# Design review: a nanobody against a Pedobacter discoidin domain-containing protein

Target, a discoidin domain-containing protein from Pedobacter (possibly a single domain of it): MNMKKVTLKHLVCSFMLLGSISASAQHITEGAKLTGEFPSSNPVENVSKLVDNNLSTKFCIRNVSAMWFKYELAAPVMVTKYTISSANDIPDRDPKAWVLQGSNDELKWKDLDVKKEEKFSSRRVTNTYEFPNTVAYKFYRLNVTESNGASFLQFSEWNLIK

Starting binder, a 122-residue nanobody (VHH): QVQLVESGGGLVQAGASLRLSCAASGSIKNGRNDAFGWYRQAPGKQRELVAAIFLGDGNTNYADSVKGRFTISRDRAKNMVYLQMNSLKPEDTAVYYCNFRLPGAGSVEESWGQGTQVTVSS

This is the structural model for those sequences.
């Protein structure tokens, strides 16, 4: 387990980490493009809301409960962790099942993480998922295959974590 | 495996109408999230969705740039998908592709046609 014993170093690093964290977050989202297979039903609930770091905004689509979402990164990155955050209402619209996939050509996709029965404990809650991966991919695709009972699909955030 | 062949493209003047056809062959199960789509790609631009029709309930989805002008429809008996394009504009100039998507347990299978050129002159 990692160290809590460097409390003094944490204080000094906090000033430096705040600057570093901002720079790293901008690099991860800077140059990355997020697209979805279908546009949202309401234009203000478009895919950009999945990467705006705002749990109060969401992607929402009516009568589509299975679709993919895709990051194109500026360069290949080895990702081993991601987050999905629930939206503001109607938990039946939450993603239930998906396959996270990686590719470098958008033609062949490697299954990286498979979920079948996911639930979100509340509204605007963030779940973290880790998976083994040793390959840097330029494209990461969240292939949602099922919502939690509704014919809608919605969620507030999907982020890739280095 | 589904095969798709587009037809009906051509050169038209702005304001005109054109109907694209897509003949589908192969095994089609009509699952709720199975869909035919029309996509387009203009020179120097990425391929973009124009319209989709879902096989389970007939629900349709349109890009904002074509809403109210384009209509996707399906003749299930003939396995044909159509795109009626009204009030055509020069910015509608592109190669138009028919697409079939079949979401599976762990992947989405897609079939694409070869494309048909639509050119709208001003």
């Amino acid at each position: 387990m990692n160290m809590k014993k460097v409390t003094l170093k944490h204080l000094v690093c906090s000033f430096m980490l705040l600057g570093s964290i901002s720079a790293s977050a901008q690099h991860i989202t800077e140059g990355a493009k997020l697209t979805g297979e279908f546009p949202s039903s309401n234009p203000v609930e478009n895919v950009s809301k999945l990467v705006d770091n705002n749990l109060s905004t969401k992607f929402c689509i009516r009568n589509v409960s299975a679709m993919w979402f895709k990051y194109e990164l500026a360069a290949p990155v080895m990702v081993t962790k991601y987050t999905i955050s629930s939206a503001n209402d109607i938990p039946d619209r939450d993603p239930k099942a998906w396959v996270l996939q990686g590719s470098n050509d958008e033609l062949k996709w490697k299954d990286l993480d498979v979920k079948k029965e996911e639930k979100f404990s509340s509204r605007r809650v963030t779940n973290t998922y880790e998976f083994p991966n040793t390959v840097a991919y330029k494209f990461y695709r969240l292939n949602v295959t099922e919502s939690n009972g509704a014919s809608f699909l919605q969620f507030s955030e999907w982020n890739l974590i280095k | 495996q589904v095969q798709l062949v587009e037809s009906g493209g051509g050169l038209v003047q702005a304001g005109a109408s054109l109907r694209l056809s897509c003949a589908a062959s192969g095994s089609i199960k009509n699952g709720r999230n199975d869909a035919f789509g029309w996509y387009r790609q203009a020179p120097g631009k990425q391929r973009e969705l124009v319209a989709a029709i879902f096989l389970g309930d007939g629900n349709t989805n349109y890009a904002d740039s074509v809403k109210g002008r384009f209509t996707i429809s399906r003749d299930r008996a003939k396995n044909m998908v159509y795109l009626q394009m009204n009030s055509l504009k020069p910015e509608d100039t592109a190669v138009y592709y028919c697409n079939f998507r079949l979401p599976g347990a762990g992947s989405v299978e897609e079939s694409w046609g070869q494309g048909t050129q639509v050119t709208v002159s001003s």

Residues are numbered sequentially along each chain, not by an antibody scheme. All structures and binding effects here are predictions rather than measurements.

The starting site centres on two target loops, one carrying Glu37, Phe38 and Pro39, the other running from Asn63 to Ala66. From the binder's CDR1, Arg32 and Asn33 hydrogen-bond to Ser65. In CDR2, Ala52 and Phe54 rest on Phe38, while Asn59 meets Asn63. In CDR3, Arg101 forms a salt bridge with Glu37, and Glu110 sits near that same negative charge. CDR3 also reaches the target's strands, where the binder's Gly106 backbone bonds to Gln101 and its Val108 lies against Trp68.

Each design is built on the current lead, initially this starting binder, and compared with it.

## 1. F54W/G104L

In the F54W/G104L variant, predicted binding is weaker than in the current lead. The binder's Phe54 normally packs against target Phe38 and Val64, while its Gly104 only grazes Thr145. Both substitutions add bulk, and the variant has no reliable docked position. Crowding is plausible, but this pair cannot show which substitution is responsible.

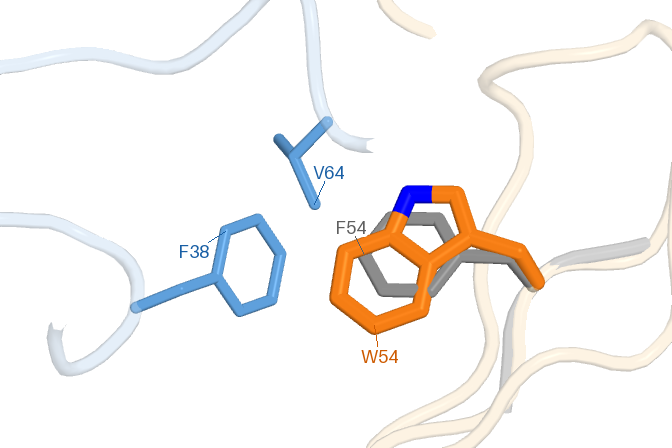
F54W beside target Phe38 and Val64, overlaid on the earlier pose, with the old side chain gray, the new one orange and target residues blue. Only one of the repeated predictions is pictured each time, with dashes for its possible hydrogen bonds; some don't hold up in repeat predictions, and the text doesn't count them.

## 2. F54W

In our computational screen, F54W alone is predicted to weaken binding greatly. Again no dependable pose emerges, so this substitution is enough to unsettle the complex. Tryptophan is still aromatic, but its larger ring system probably fits poorly where phenylalanine meets the target's Phe38 and Val64.

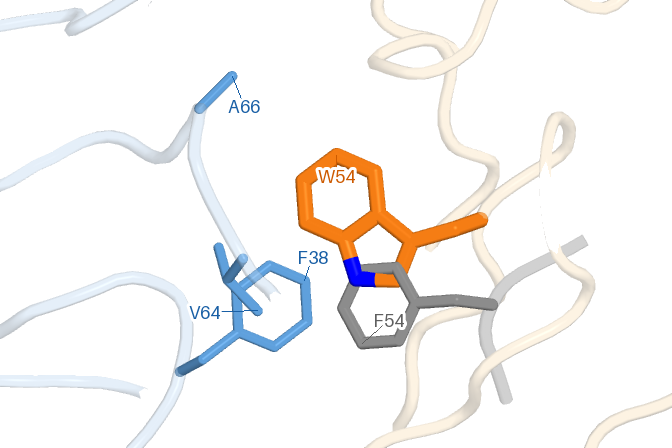
F54W with target Phe38, Val64 and Ala66.

## 3. F54E/N61T

For F54E/N61T, the predicted call is much worse. The binder's Phe54 gives way to a charged side chain, and its Asn61, which lies against target Pro39, becomes a branched threonine. The complex cannot be placed with confidence. A carboxylate should suit the nonpolar Phe38 and Val64 patch poorly, although N61T may share the blame.

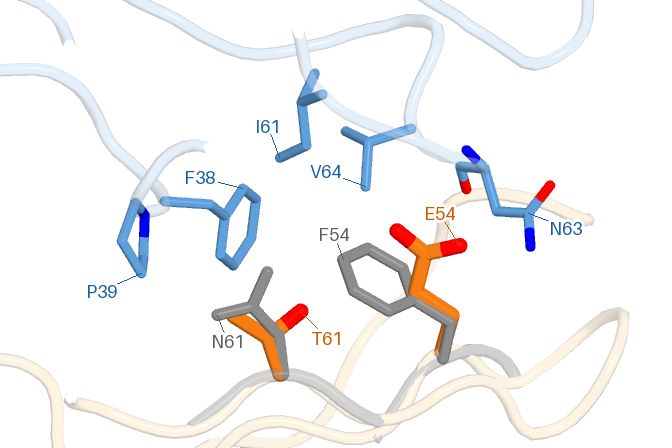
F54E/N61T overlaid on the earlier pose, near target Phe38, Pro39, Asn63 and Val64.

## 4. R32P

With R32P, the modelled bond with the target is far weaker than in the current lead. The binder's Arg32 hydrogen-bonds to target Ser65, and the proline variant finds no convincing pose. Proline has no hydrogen-bond donor and restricts the backbone, so either the lost bond or a distorted CDR1 could be the cause.

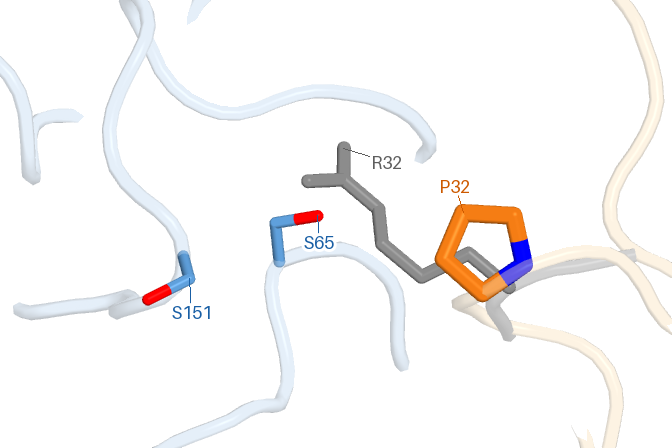
R32P with target Ser65 and Ser151.

## 5. P103L/S107Y

Our screen predicts that P103L/S107Y strengthens binding, and this design becomes the current lead. The binder's Pro103 only brushes target Ala66, whereas Leu103 packs against Thr145. Position 107 stays peripheral, trading a faint contact with Asn143 for faint ones with Val99 and Thr145.

The pose also shifts. Binder Tyr39 and Gln46 gain hydrogen bonds to target Glu37 and Glu72, respectively, and binder Asn61 settles against Phe38. Arg32 loses its bond to Ser65, Asn33 loses its bond to that residue's backbone, and Asn59 leaves Asn63. Leucine's nonpolar reach may help, but the two substitutions are not separated here.

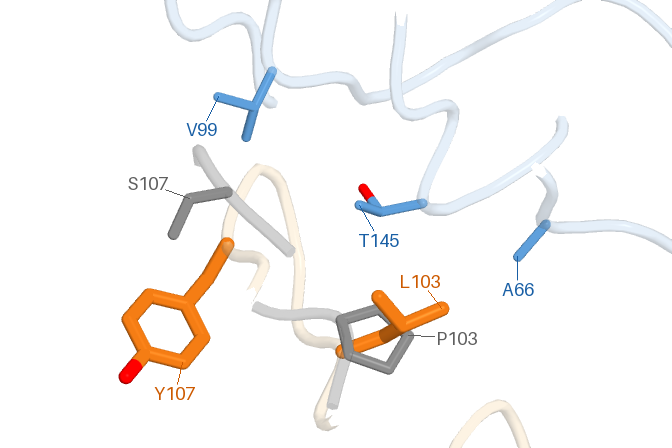
P103L/S107Y near target Ala66, Val99 and Thr145, with the old binder overlaid on the new pose.

## 6. R101I/G106S

R101I/G106S draws a computed verdict of much worse. In the current lead, binder Arg101 pairs with target Glu37, and the backbone of binder Gly106 hydrogen-bonds to Thr145. Isoleucine cannot make that salt bridge, and serine reduces backbone freedom. Either could explain why the variant has no trustworthy pose.

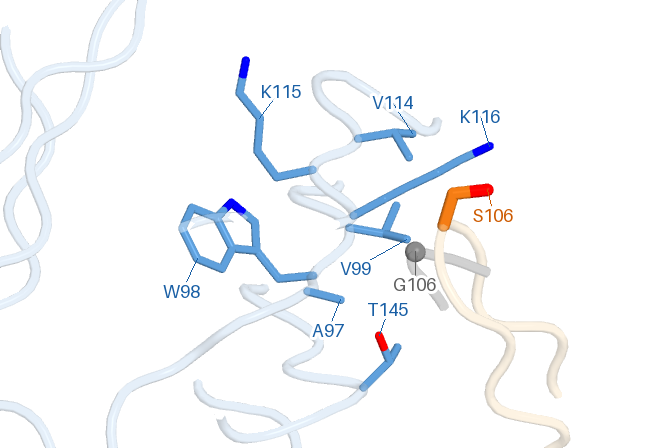
G106S overlaid on the earlier pose, with target residues including Val99, Lys116 and Thr145.

## 7. A105I/E110D

In the A105I/E110D variant, binding is expected to be far weaker than in the current lead. The binder's Ala105 lightly touches target Ala97, Lys116, Thr145 and Glu146, while Ile105 packs against Lys116 and Glu146. Binder Asp110 keeps the salt bridge that Glu110 makes with Arg141 in this lead. These contacts do not explain the drop, and the added packing evidently guarantees no gain.

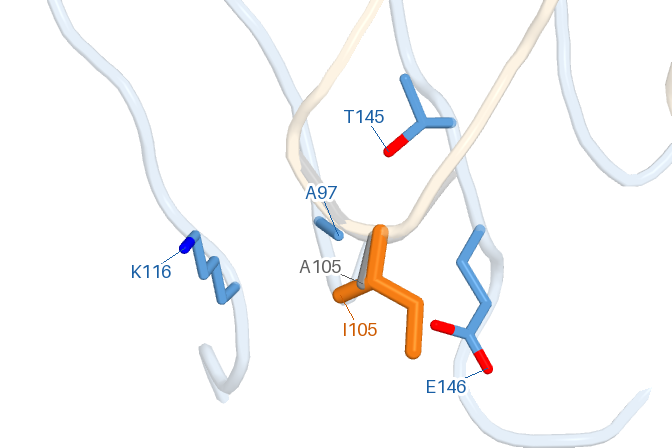
A105I with target Ala97, Lys116, Thr145 and Glu146.

## 8. N33Y/V108N

The screen predicts that N33Y/V108N sharply weakens binding. Binder Tyr33 keeps asparagine's contact with target Ala66 and adds Thr145. Binder Val108 packs against Val99 and Asn143, but Asn108 lies against Arg141 instead.

The pose moves, bringing binder Leu103 onto Asn143 but breaking the hydrogen bonds from binder Tyr39, Gln46 and Gly104 to target Glu37, Glu72 and Thr145, respectively. Replacing a nonpolar strand contact with a polar amide may be costly, though the bulky tyrosine could also drive the shift.

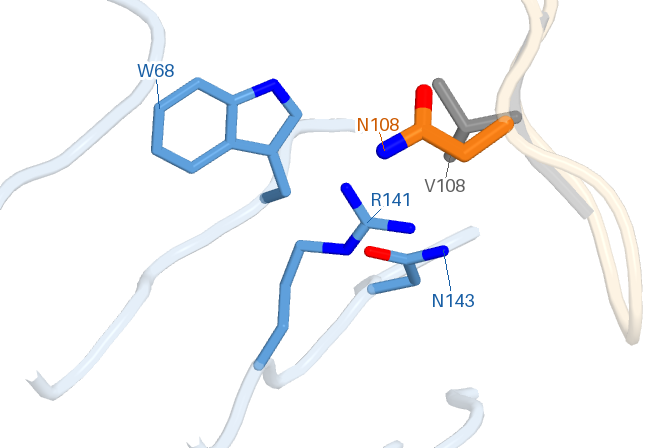
V108N near target Trp68, Arg141 and Asn143, with the old binder overlaid on the new pose.

## 9. G106Y

For G106Y, the predicted call is much worse. The binder's Gly106 offers a backbone hydrogen bond to target Thr145, and with tyrosine there the complex has no reliable arrangement. In this lead, the close backbone approach may depend on glycine's small size or flexibility.

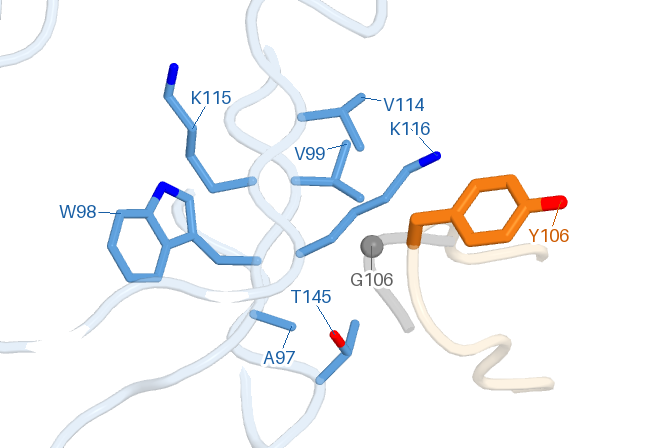
G106Y with target residues including Val99, Val114, Lys116 and Thr145.

## 10. G106E

With G106E, the computed bond with the target is weaker than in the current lead. Binder Glu106 loses the backbone bond to Thr145 and only skims target Asp111. As the pose shifts, binder Asn59, Arg101 and Leu103 gain packing on Asn63, Phe38 and Ala66, respectively.

Against that, the binder loses Tyr39's bond to Glu37, Gly104's bond to Thr145 and Val108's contact with Val99. The side chain appears to be accommodated at the expense of CDR3's hold on the strands.

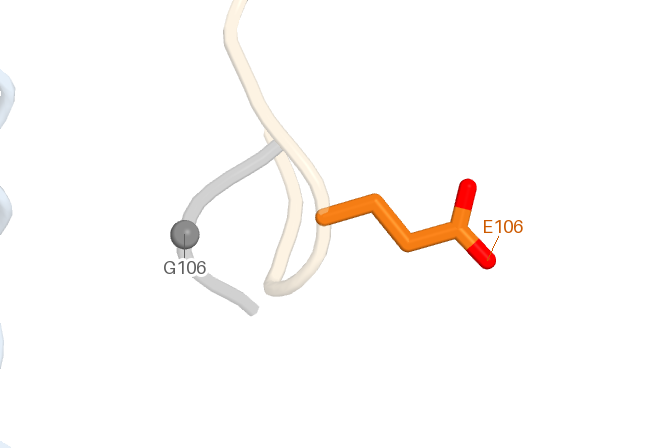
G106E with the old binder overlaid on the new pose and no target residue close enough to draw.

## 11. N33W/G106A

In our screen, N33W/G106A is predicted to weaken binding severely. A large indole replaces binder Asn33 beside target Ala66, and a methyl group is added where the Gly106 backbone meets Thr145. No credible pose results. Both sites may be crowded, so this does not establish that alanine alone is harmful at 106.

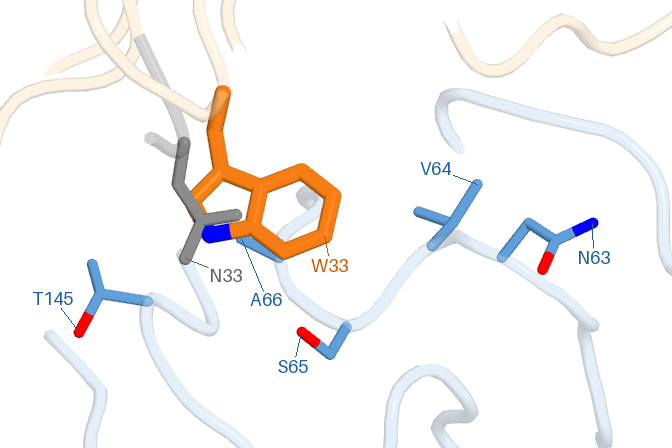
N33W with target Asn63, Val64, Ser65, Ala66 and Thr145.

## 12. E110D

E110D alone receives a predicted call of much worse. The binder's Glu110 forms a salt bridge with target Arg141, and the aspartate variant cannot be docked with confidence. The charge is unchanged, which suggests that length or geometry matters. Aspartate does reach Arg141 in design 7, which also fares badly, so simple loss of the bridge is an incomplete explanation.

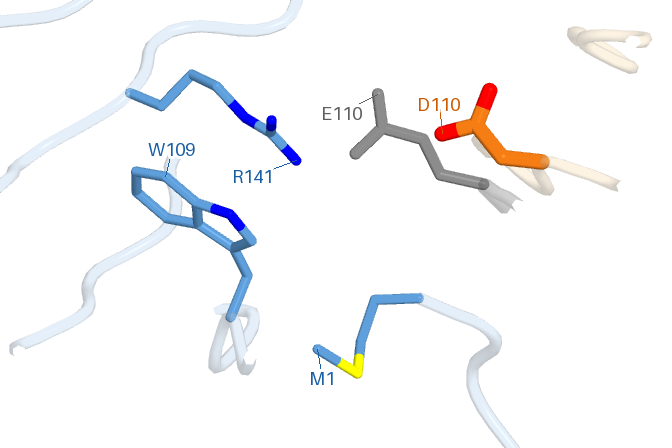
E110D with target Met1, Trp109 and Arg141.

## 13. D34N/Y107S

In the D34N/Y107S variant, predicted binding is stronger, making it the current lead. Binder position 34 loses a negative charge but has no persistent target contact before or after. Position 107 returns to its original serine, which grazes Val99 and Thr145 just as tyrosine does.

Binder Leu103 gains packing on target Ala66 and Met67, while the Tyr39 bond to Glu37 and the Gly104 and Gly106 backbone bonds to Thr145 disappear. Better seating of the leucine may outweigh those losses, but neither substitution can be credited alone.

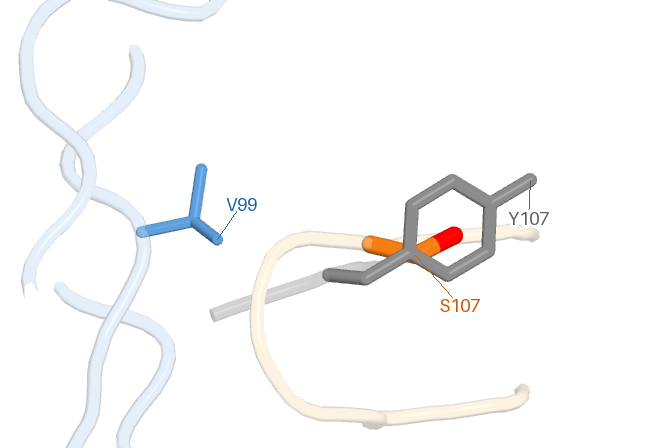
Y107S beside target Val99.

## 14. L103A

Our screen predicts that L103A weakens binding. The binder's Leu103 spans target Ala66, Met67, Asn143 and Thr145, whereas alanine retains only Thr145. Binder Val108 also leaves Val99.

Elsewhere, binder Asn33 and Tyr39 gain hydrogen bonds to the Thr145 backbone and Glu37, respectively, and Gln46 swaps target Lys33 for Glu106. These do not compensate. This single substitution supports the inference that leucine helps by filling the space between the target's loop and strands.

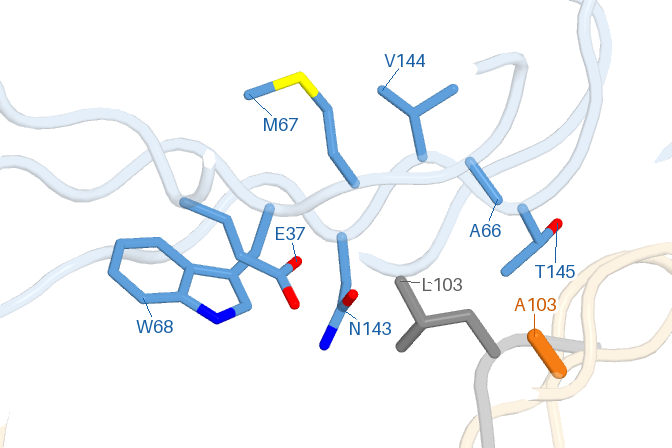
L103A with target residues including Ala66, Met67, Asn143 and Thr145.

## 15. F36M

For F36M, the predicted call is better, and it becomes the current lead. Neither phenylalanine nor methionine at this CDR1 position holds a steady contact with the target, so the contacts do not explain the gain. A more flexible side chain might adjust packing within the nanobody, but that is conjecture.

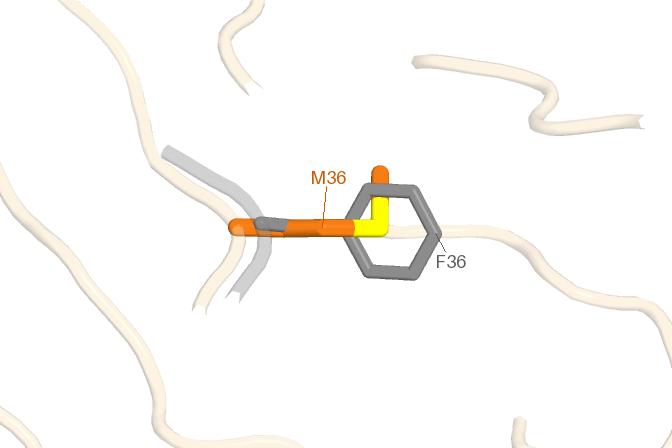
F36M, with no target residue near enough to draw.

## 16. G106R

With G106R, the modelled bond with the target is about as strong as in the current lead, which is retained. Binder Gly106 now only brushes target Val99, Val114 and Lys116. Arginine makes no lasting contact, and binder Leu103 loses its packing on Thr145. Position 106 may tolerate a side chain here because its backbone no longer bonds to Thr145, although arginine was not tried in the earlier lead.

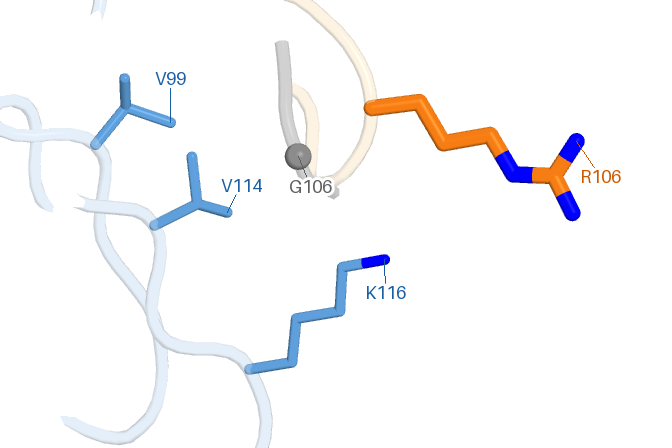
G106R with target Val99, Val114 and Lys116.

## The final design

The best design is number 15, which carries D34N/F36M/P103L relative to the start. Its predicted binding is far stronger than the starting binder's, and its interface is modelled with confidence.

Final sequence: QVQLVESGGGLVQAGASLRLSCAASGSIKNGRNNAMGWYRQAPGKQRELVAAIFLGDGNTNYADSVKGRFTISRDRAKNMVYLQMNSLKPEDTAVYYCNFRLLGAGSVEESWGQGTQVTVSS

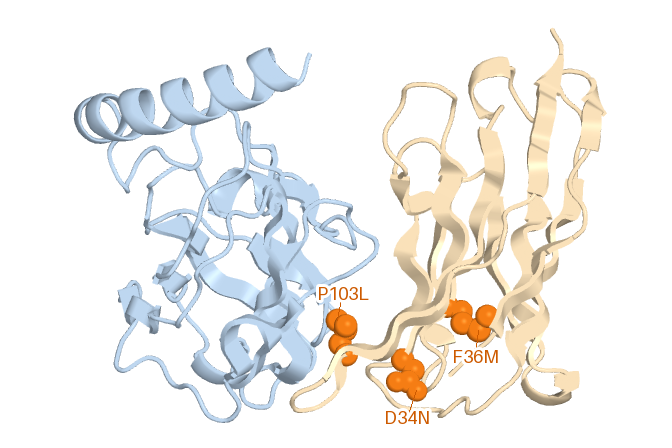
The final complex, with the target pale blue, the binder pale orange and side chains that differ from the start as orange spheres.

## What this target wants from a binder

The predictions favor nonpolar packing in two areas. Target Phe38 is surrounded by binder Leu49, Ala52, Phe54 and Asn61, with Phe54 also covering Val64. In CDR3, a leucine-sized side chain at 103 spans Ala66, Met67, Asn143 and Thr145, while Val108 rests on Val99, Gln101 and Asn143. Single substitutions support Phe54 and Leu103, whereas Val108 was changed only in a pair.

Around this packing, the models favor complementary charges: binder Arg101 against target Glu37, and full-length Glu110 against Arg141. Binder Asn33, Asn59 and Arg101 hydrogen-bond to the backbones of Thr145, Asn63 and Ala66, respectively, and framework Gln46 bonds to target Lys33 and Glu72. Asn34 and Met36 are worth keeping despite their lack of steady contacts, with direct evidence only for Met36.

The predictions argue against tryptophan at binder position 54, alanine at 103, aspartate at 110 and, at least in the starting pose, proline at 32. They favor glycine at 106 whenever its backbone bonds to Thr145, and show no benefit from arginine there once that bond is gone.